# Side-chain swaps in a nanobody against a DUF4296 protein

The binder covers a helical surface of a DUF4296 domain-containing protein from Pontibacter, where hydrophobic side chains lie among glutamates and arginines. All structures and outcomes here come from computational prediction, not from measurement.

Target: MVPQEKMVRILADVHTAEAIIETSVIYPDTSLMVFNREQEEILKKHGVSKEDFRTSYRYYLDNLREMDKLYEIIVDTLSVRESKAQAAGSSEQQ

Starting nanobody: QVQLVESGGGLVQPGRSLRLSCAASGYISFLDEMAWYRQAPGKQRELVASIFLFDVTKYADSVKGRFTISRDNGKNTVYLQMNSLKPEDTAVYYCNVREYDYWGQGTQVTVSS

Predicted structure:
Amino acid sequence: MVPQEKMVRILADVHTAEAIIETSVIYPDTSLMVFNREQEEILKKHGVSKEDFRTSYRYYLDNLREMDKLYEIIVDTLSVRESKAQAAGSSEQQ
Amino acid sequence: QVQLVESGGGLVQPGRSLRLSCAASGYISFLDEMAWYRQAPGKQRELVASIFLFDVTKYADSVKGRFTISRDNGKNTVYLQMNSLKPEDTAVYYCNVREYDYWGQGTQVTVSS
Repeated sequence: MVPQEKMVRILADVHTAEAIIETSVIYPDTSLMVFNREQEEILKKHGVSKEDFRTSYRYYLDNLREMDKLYEIIVDTLSVRESKAQAAGSSEQQ
Repeated sequence: QVQLVESGGGLVQPGRSLRLSCAASGYISFLDEMAWYRQAPGKQRELVASIFLFDVTKYADSVKGRFTISRDNGKNTVYLQMNSLKPEDTAVYYCNVREYDYWGQGTQVTVSS
């Protein structure tokens, strides 16, 4: 079971990457190709095997109360990231 | 609503190969797990292979080393490469999004001399 803190960080990275791809008007195929090539780096950064990540994620799918708790933290994490990006002076980050 | 369309089935001799494709229309999240199932006449539908984020794959023991699940650079097409086909692989093959009850019409694979 991957520790909750690592699950939060990994899923926040995945959602951040997904949002960048969905908002990429000019180069959506390129953004998706880069994400597909860099997927392993997200897990490597957090020291988590992909099999352990899948097993842990399916645990949350089967335990919706725990999933709700996890996503409260994920949403807070993403909000902090957005606030830091805005403080860095970029209004074009989407 | 997601629609799934399987293709690539056919009649082949034992030992030969086929490649199945599953094209999805509509929204599929990176966190959705895509899978291939098969059902032979008089048998229950069984999981053949699945693919999840980070290219995490799983295979039924009966197909390990012979079948490979993959997807293209986008997330809308999933493939099943079937090598060294056996008569026991004869079935209708279905594509599915495992978190939802989304199924295609299936594609027939028949392995016979």

Numbering is sequential along each chain, with no antibody scheme. Each mutant is compared with the parent sequence, the best design up to that point.

## 1. S50G+F54N

The S50G+F54N mutant is predicted to bind less strongly than the parent sequence. In binder CDR2, S50 only grazes target R54, while F54 nestles among target I10, Q39, I42, L43 and F53. Asparagine is a small, polar substitute for that ring, but the mutant cannot be placed reliably, and the two effects cannot be separated.

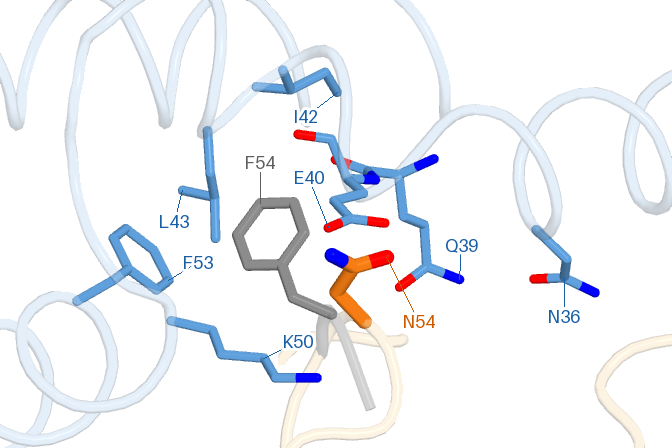
F54N overlaid on the parent pose near target Q39, L43 and F53, with the old side chain gray, the new one orange and target residues blue. In every panel, a dashed line is a polar contact in that particular model; the description keeps to bonds found in a majority of the models.

## 2. D55L

D55L is classed as affinity-reducing in the prediction. Binder D55, in CDR2, lies at the fringe of target Q39 and K50. Leucine removes a negative charge near that lysine, which may matter, though the mutant's pose is too uncertain to tell.

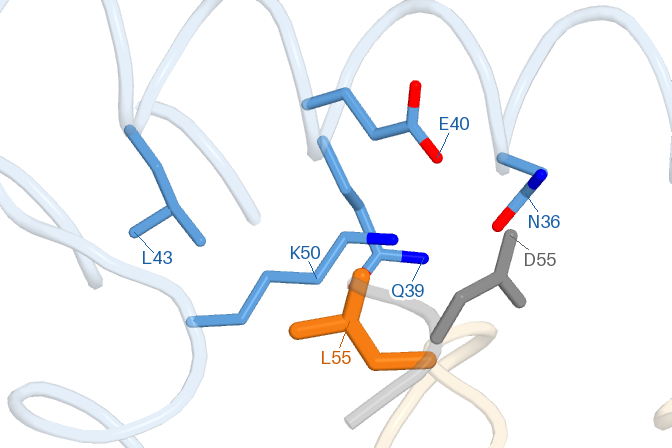
D55L with target Q39, E40 and K50.

## 3. D32Y+V56I

After D32Y+V56I, the modelled interface is plausibly as stable as before. Binder position 32, in CDR1, makes no lasting contact with either side chain. In CDR2, V56 rests against target K50 and R54, whereas the larger isoleucine keeps only R54. Binder L31 and F52 also lose contact with target L11 and R54, respectively.

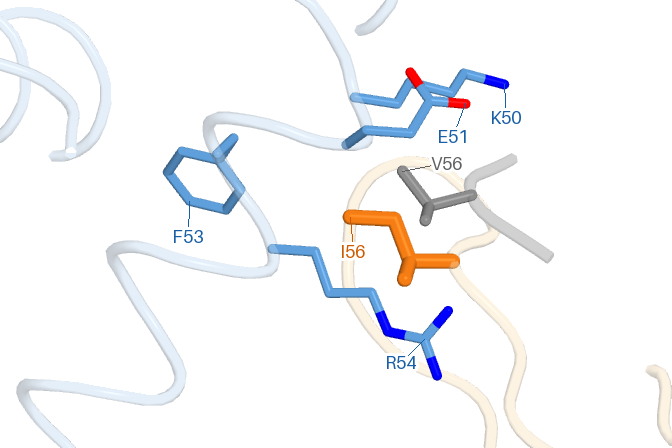
V56I with target K50 and R54.

## 4. F54H

The short version for F54H: predicted binding is likely worse. Histidine keeps a ring at binder position 54, but a smaller, more polar one, which may suit target I10, I42 and L43 poorly. No dependable pose is available to check this.

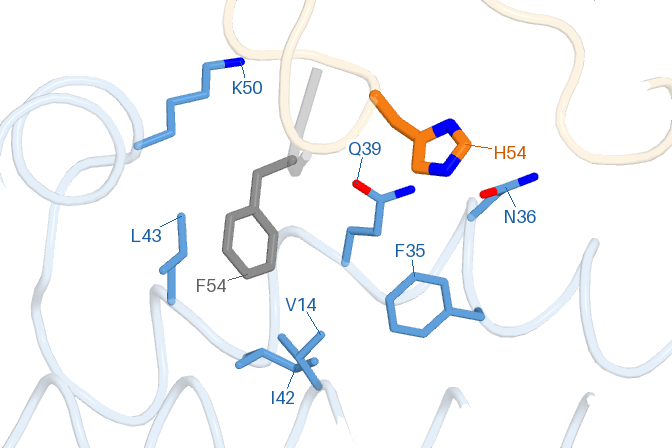
F54H overlaid on the parent pose, with target Q39, I42 and L43.

## 5. K58T

With K58T, computed binding is essentially unaffected. Binder K58, in CDR2, puts a positive charge near target R54. Threonine removes it and only brushes the arginine, while binder L31 gains contact with target H15. The like-charge pairing seems to cost little.

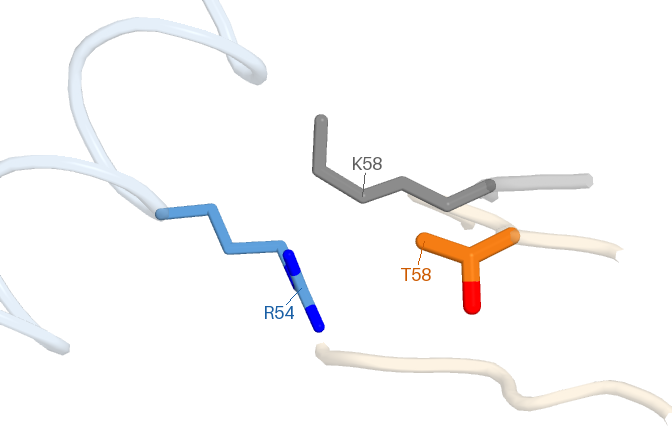
K58T with target R54.

## 6. E33Y+F52V

The E33Y+F52V mutant is expected to bind more weakly than the parent sequence. Binder E33, in CDR1, forms salt bridges with target R54 and R58, and F52, in CDR2, lies against target F53, R54 and Y57. The mutant gives up both a complementary charge and a broad ring, and its placement is unresolved. Either loss could be responsible.

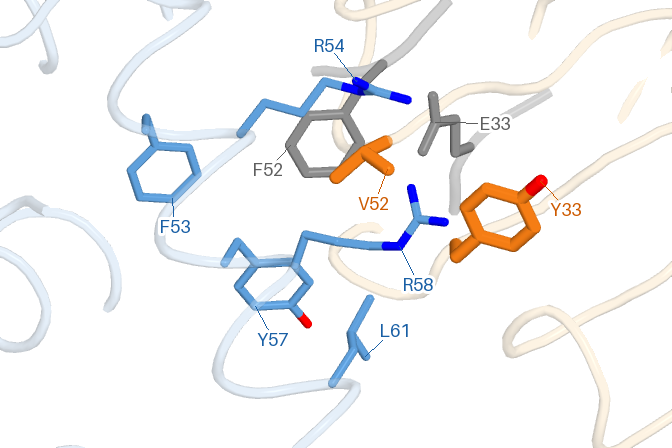
E33Y+F52V with target F53, R54, Y57 and R58.

## 7. Y27F+F54L

Y27F+F54L is predicted to be affinity-neutral. Without its hydroxyl, binder position 27 in CDR1 trades hydrogen bonds to target E18 and E22 for simple contact with E22. Leucine keeps binder position 54 hydrophobic but reaches only target Q39 and F53. The contacts do not explain why these losses are tolerated.

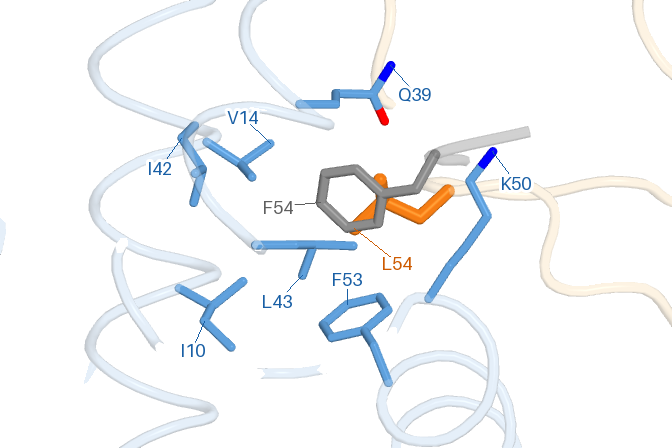
F54L with target Q39, L43 and F53.

## 8. F30L+L53T

The computed interface after F30L+L53T is about as stable as before. At binder position 30, in CDR1, leucine retains target E18 and F35 but loses I21 and L32. In CDR2, L53 leans on target V14 and F35, whereas threonine merely skims target Q39 and F53. A new backbone hydrogen bond from binder F54 to target K50 may compensate.

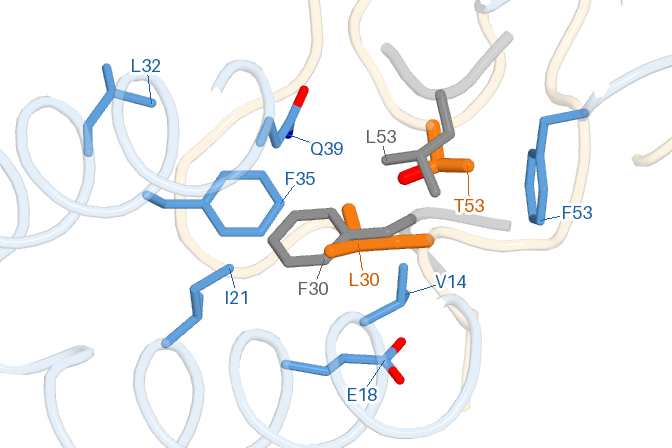
F30L+L53T with target V14, E18, F35 and F53.

## 9. F30L

For F30L alone, the prediction is likely no change. The binder's leucine touches target V14, E18 and F35, giving up I21, L32 and the backbone hydrogen bond to E18. A smaller hydrophobic side chain appears sufficient here.

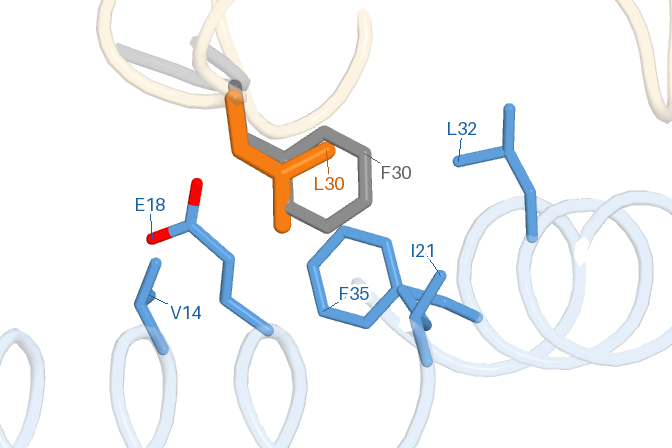
F30L with target V14, E18, I21 and F35.

## 10. F54K+E99L

With F54K+E99L, predicted binding suffers. Lysine brings a charge to the binder position facing the target's hydrophobic patch. In CDR3, leucine replaces E99, which forms a salt bridge with target R58 and touches L61. Both swaps could hurt, and the mutant has no trustworthy pose.

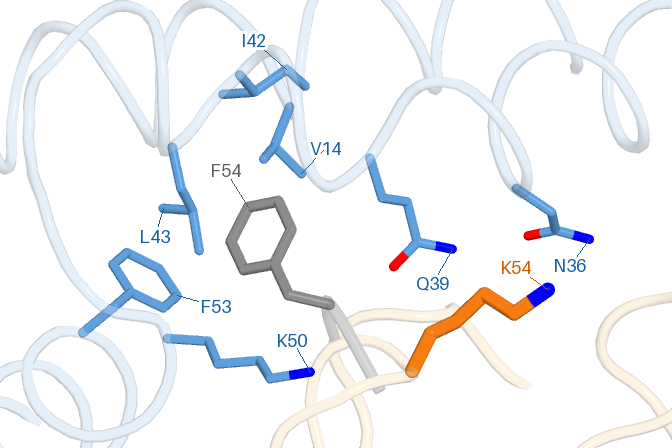
F54K overlaid on the parent pose, with target I42, L43 and F53.

## 11. R98G

The R98G mutant is modelled as binding about as strongly as the parent sequence. Glycine removes a positive charge in binder CDR3 near target R54. Any relief of repulsion brings no evident gain, and an uncertain pose limits interpretation.

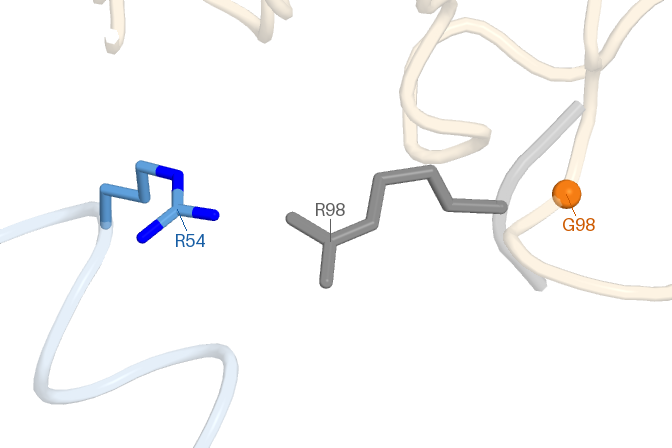
R98G overlaid on the parent pose, with target R54.

## 12. F54G

F54G is classed as affinity-neutral in the model. Glycine removes the entire binder ring that meets target I10, Q39, I42, L43 and F53. The contacts cannot account for this result, and with no reliable pose it is weak evidence that the ring is dispensable.

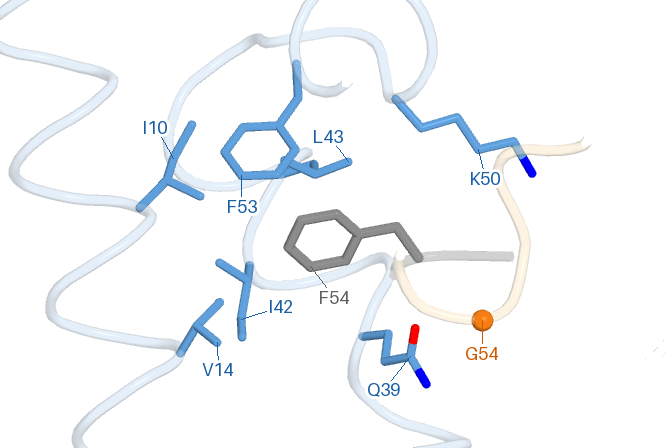
F54G overlaid on the parent pose, with target I10, L43 and F53.

## 13. Y27F+F54S

After Y27F+F54S, the predicted interface is plausibly less stable, and the pose is unclear. The binder loses the hydroxyl facing target E18 and E22 along with the ring at 54. Since Y27F+F54L is neutral, serine in place of leucine is the likely cause. Given the glycine result, polarity may matter more than lost bulk.

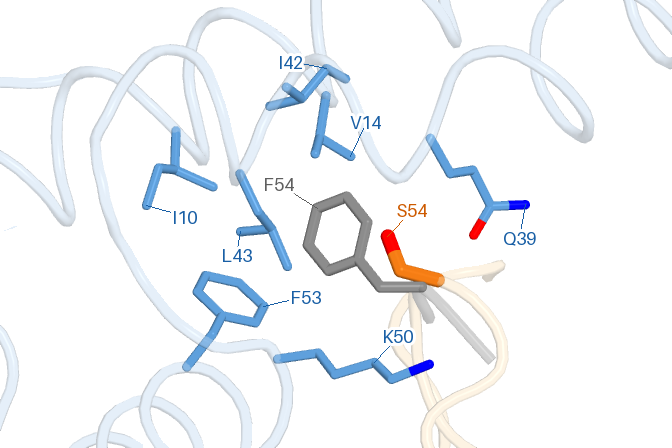
F54S overlaid on the parent pose, with target I42, L43 and F53.

## 14. K58N

In short, K58N likely leaves predicted binding unchanged. The binder's asparagine sheds the charge near target R54 and sits loosely by target R54 and R58. Binder L31 exchanges target L11 and Y57 for H15. As with threonine, neutralizing this position brings no clear benefit.

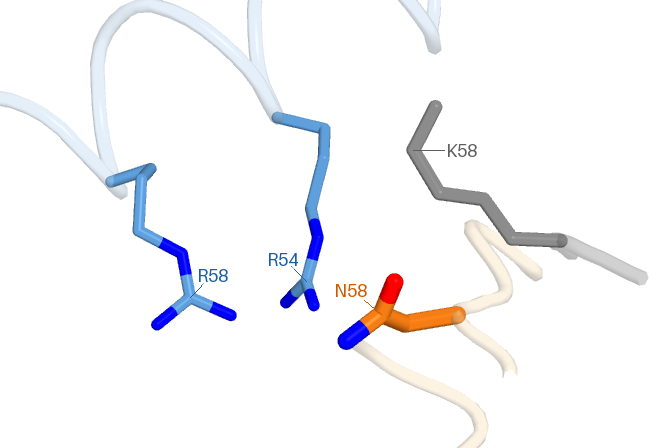
K58N with target R54 and R58.

## 15. L53D

With L53D, computed binding weakens. Binder L53 contacts the nonpolar target V14 and F35, where an aspartate would probably be costly to strip of water. This fits the tolerance of uncharged threonine in mutant 8, though no firm pose supports it.

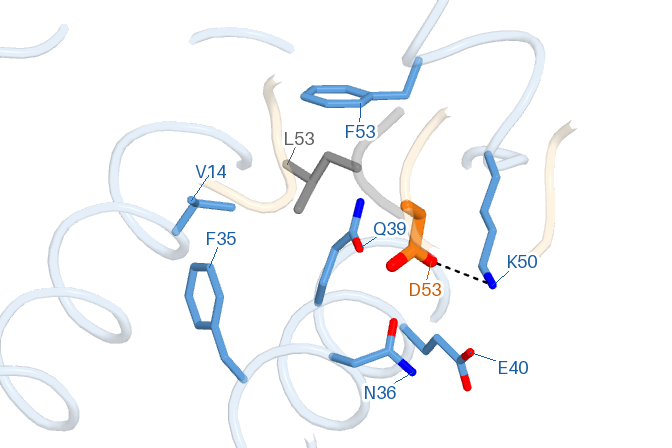
L53D with target V14, F35 and F53.

## 16. F54Y

The F54Y mutant is predicted to bind far more strongly than the parent sequence. The binder's tyrosine keeps target Q39, L43 and F53 and exchanges I10 and I42 for V14. Its side chain hydrogen-bonds to the backbone of target Q39, and its own backbone bonds to target R54. It probably succeeds by keeping a large hydrophobic ring while adding a hydroxyl that finds a partner.

The pose also shifts. Binder L31 gains target H15 and E18, F30 moves from target I21 to S31, and S29 and F30 lose their hydrogen bonds to target E18. This mutant becomes the parent sequence.

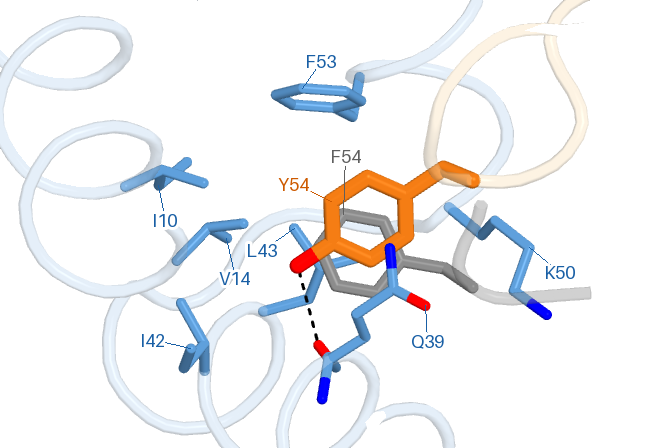
F54Y with target V14, Q39, L43 and F53.

## 17. D32Y+L53I

D32Y+L53I is predicted to be affinity-enhancing. In the shifted pose, binder L53 touches target F53, and the differently branched isoleucine reaches target Y57 as well. Binder position 32 still has no lasting contact, and F30 loses target S31. The added hydrophobic contact is a plausible explanation, but neither swap is tested alone. Both are carried forward.

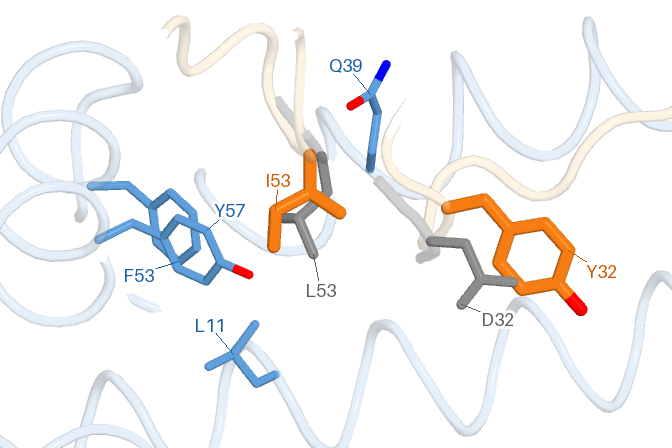
D32Y+L53I with target F53 and Y57.

## 18. L31F

The modelled interface after L31F is plausibly more stable. In binder CDR1, L31 meets target V14, H15 and E18, and phenylalanine keeps the first two. Neighbouring F30 gains target V14 and recovers its backbone hydrogen bond to E18, while binder F52 loses target Y57. The larger ring may seat the loop better. This swap is kept.

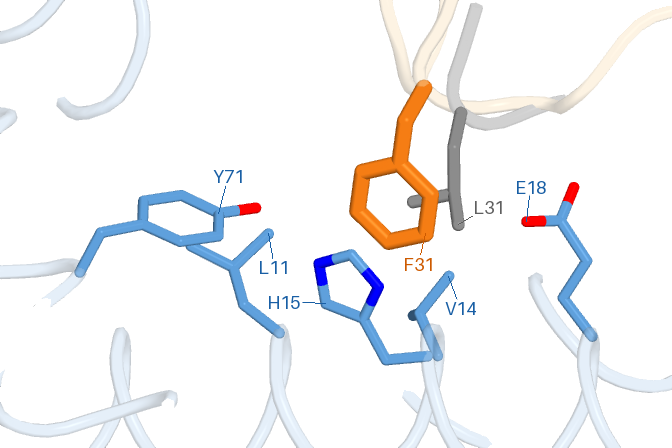
L31F with target V14, H15 and E18.

## What the predictions favor

The best design is the starting nanobody with L31F+D32Y+L53I+F54Y. Its interface is modelled with confidence, and its predicted binding is far better than at the start.

Final sequence: QVQLVESGGGLVQPGRSLRLSCAASGYISFFYEMAWYRQAPGKQRELVASIFIYDVTKYADSVKGRFTISRDNGKNTVYLQMNSLKPEDTAVYYCNVREYDYWGQGTQVTVSS

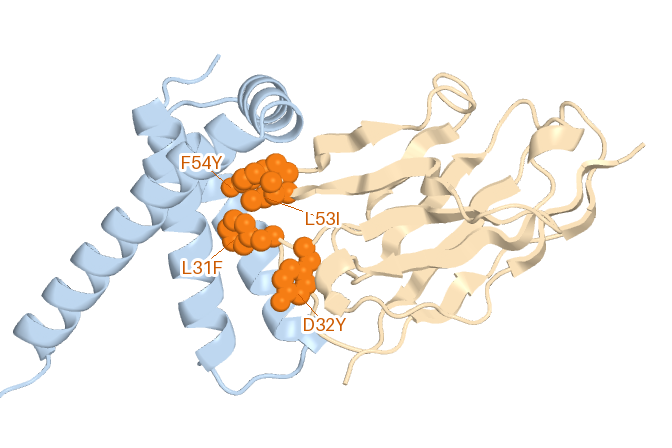
The final complex, with the target pale blue, the binder pale orange and side chains that differ from the start as orange spheres.

The predictions favor hydrophobic side chains across target V14, H15, F35, L43, F53 and Y57. Binder position 54 does best with tyrosine, which combines a ring with a hydrogen bond to the target Q39 backbone. Phenylalanine suits binder position 31, isoleucine fits at 53, and position 30 accepts phenylalanine or, in the starting background, leucine.

Polar contacts complete the final model: binder Y27, S29 and the F30 backbone bond to target E18, and the backbone of framework N73 bonds to target N36. Binder F52 meets target L61, and V56 lies along target R54, Y57 and R58. Binder K58, whose removal earlier makes no predicted difference, now forms a salt bridge with target D62.

The predictions argue against aspartate at binder position 53, leucine at 55, and histidine or serine at 54. Asparagine and lysine at 54 are also suspect, although each is tried only alongside another swap.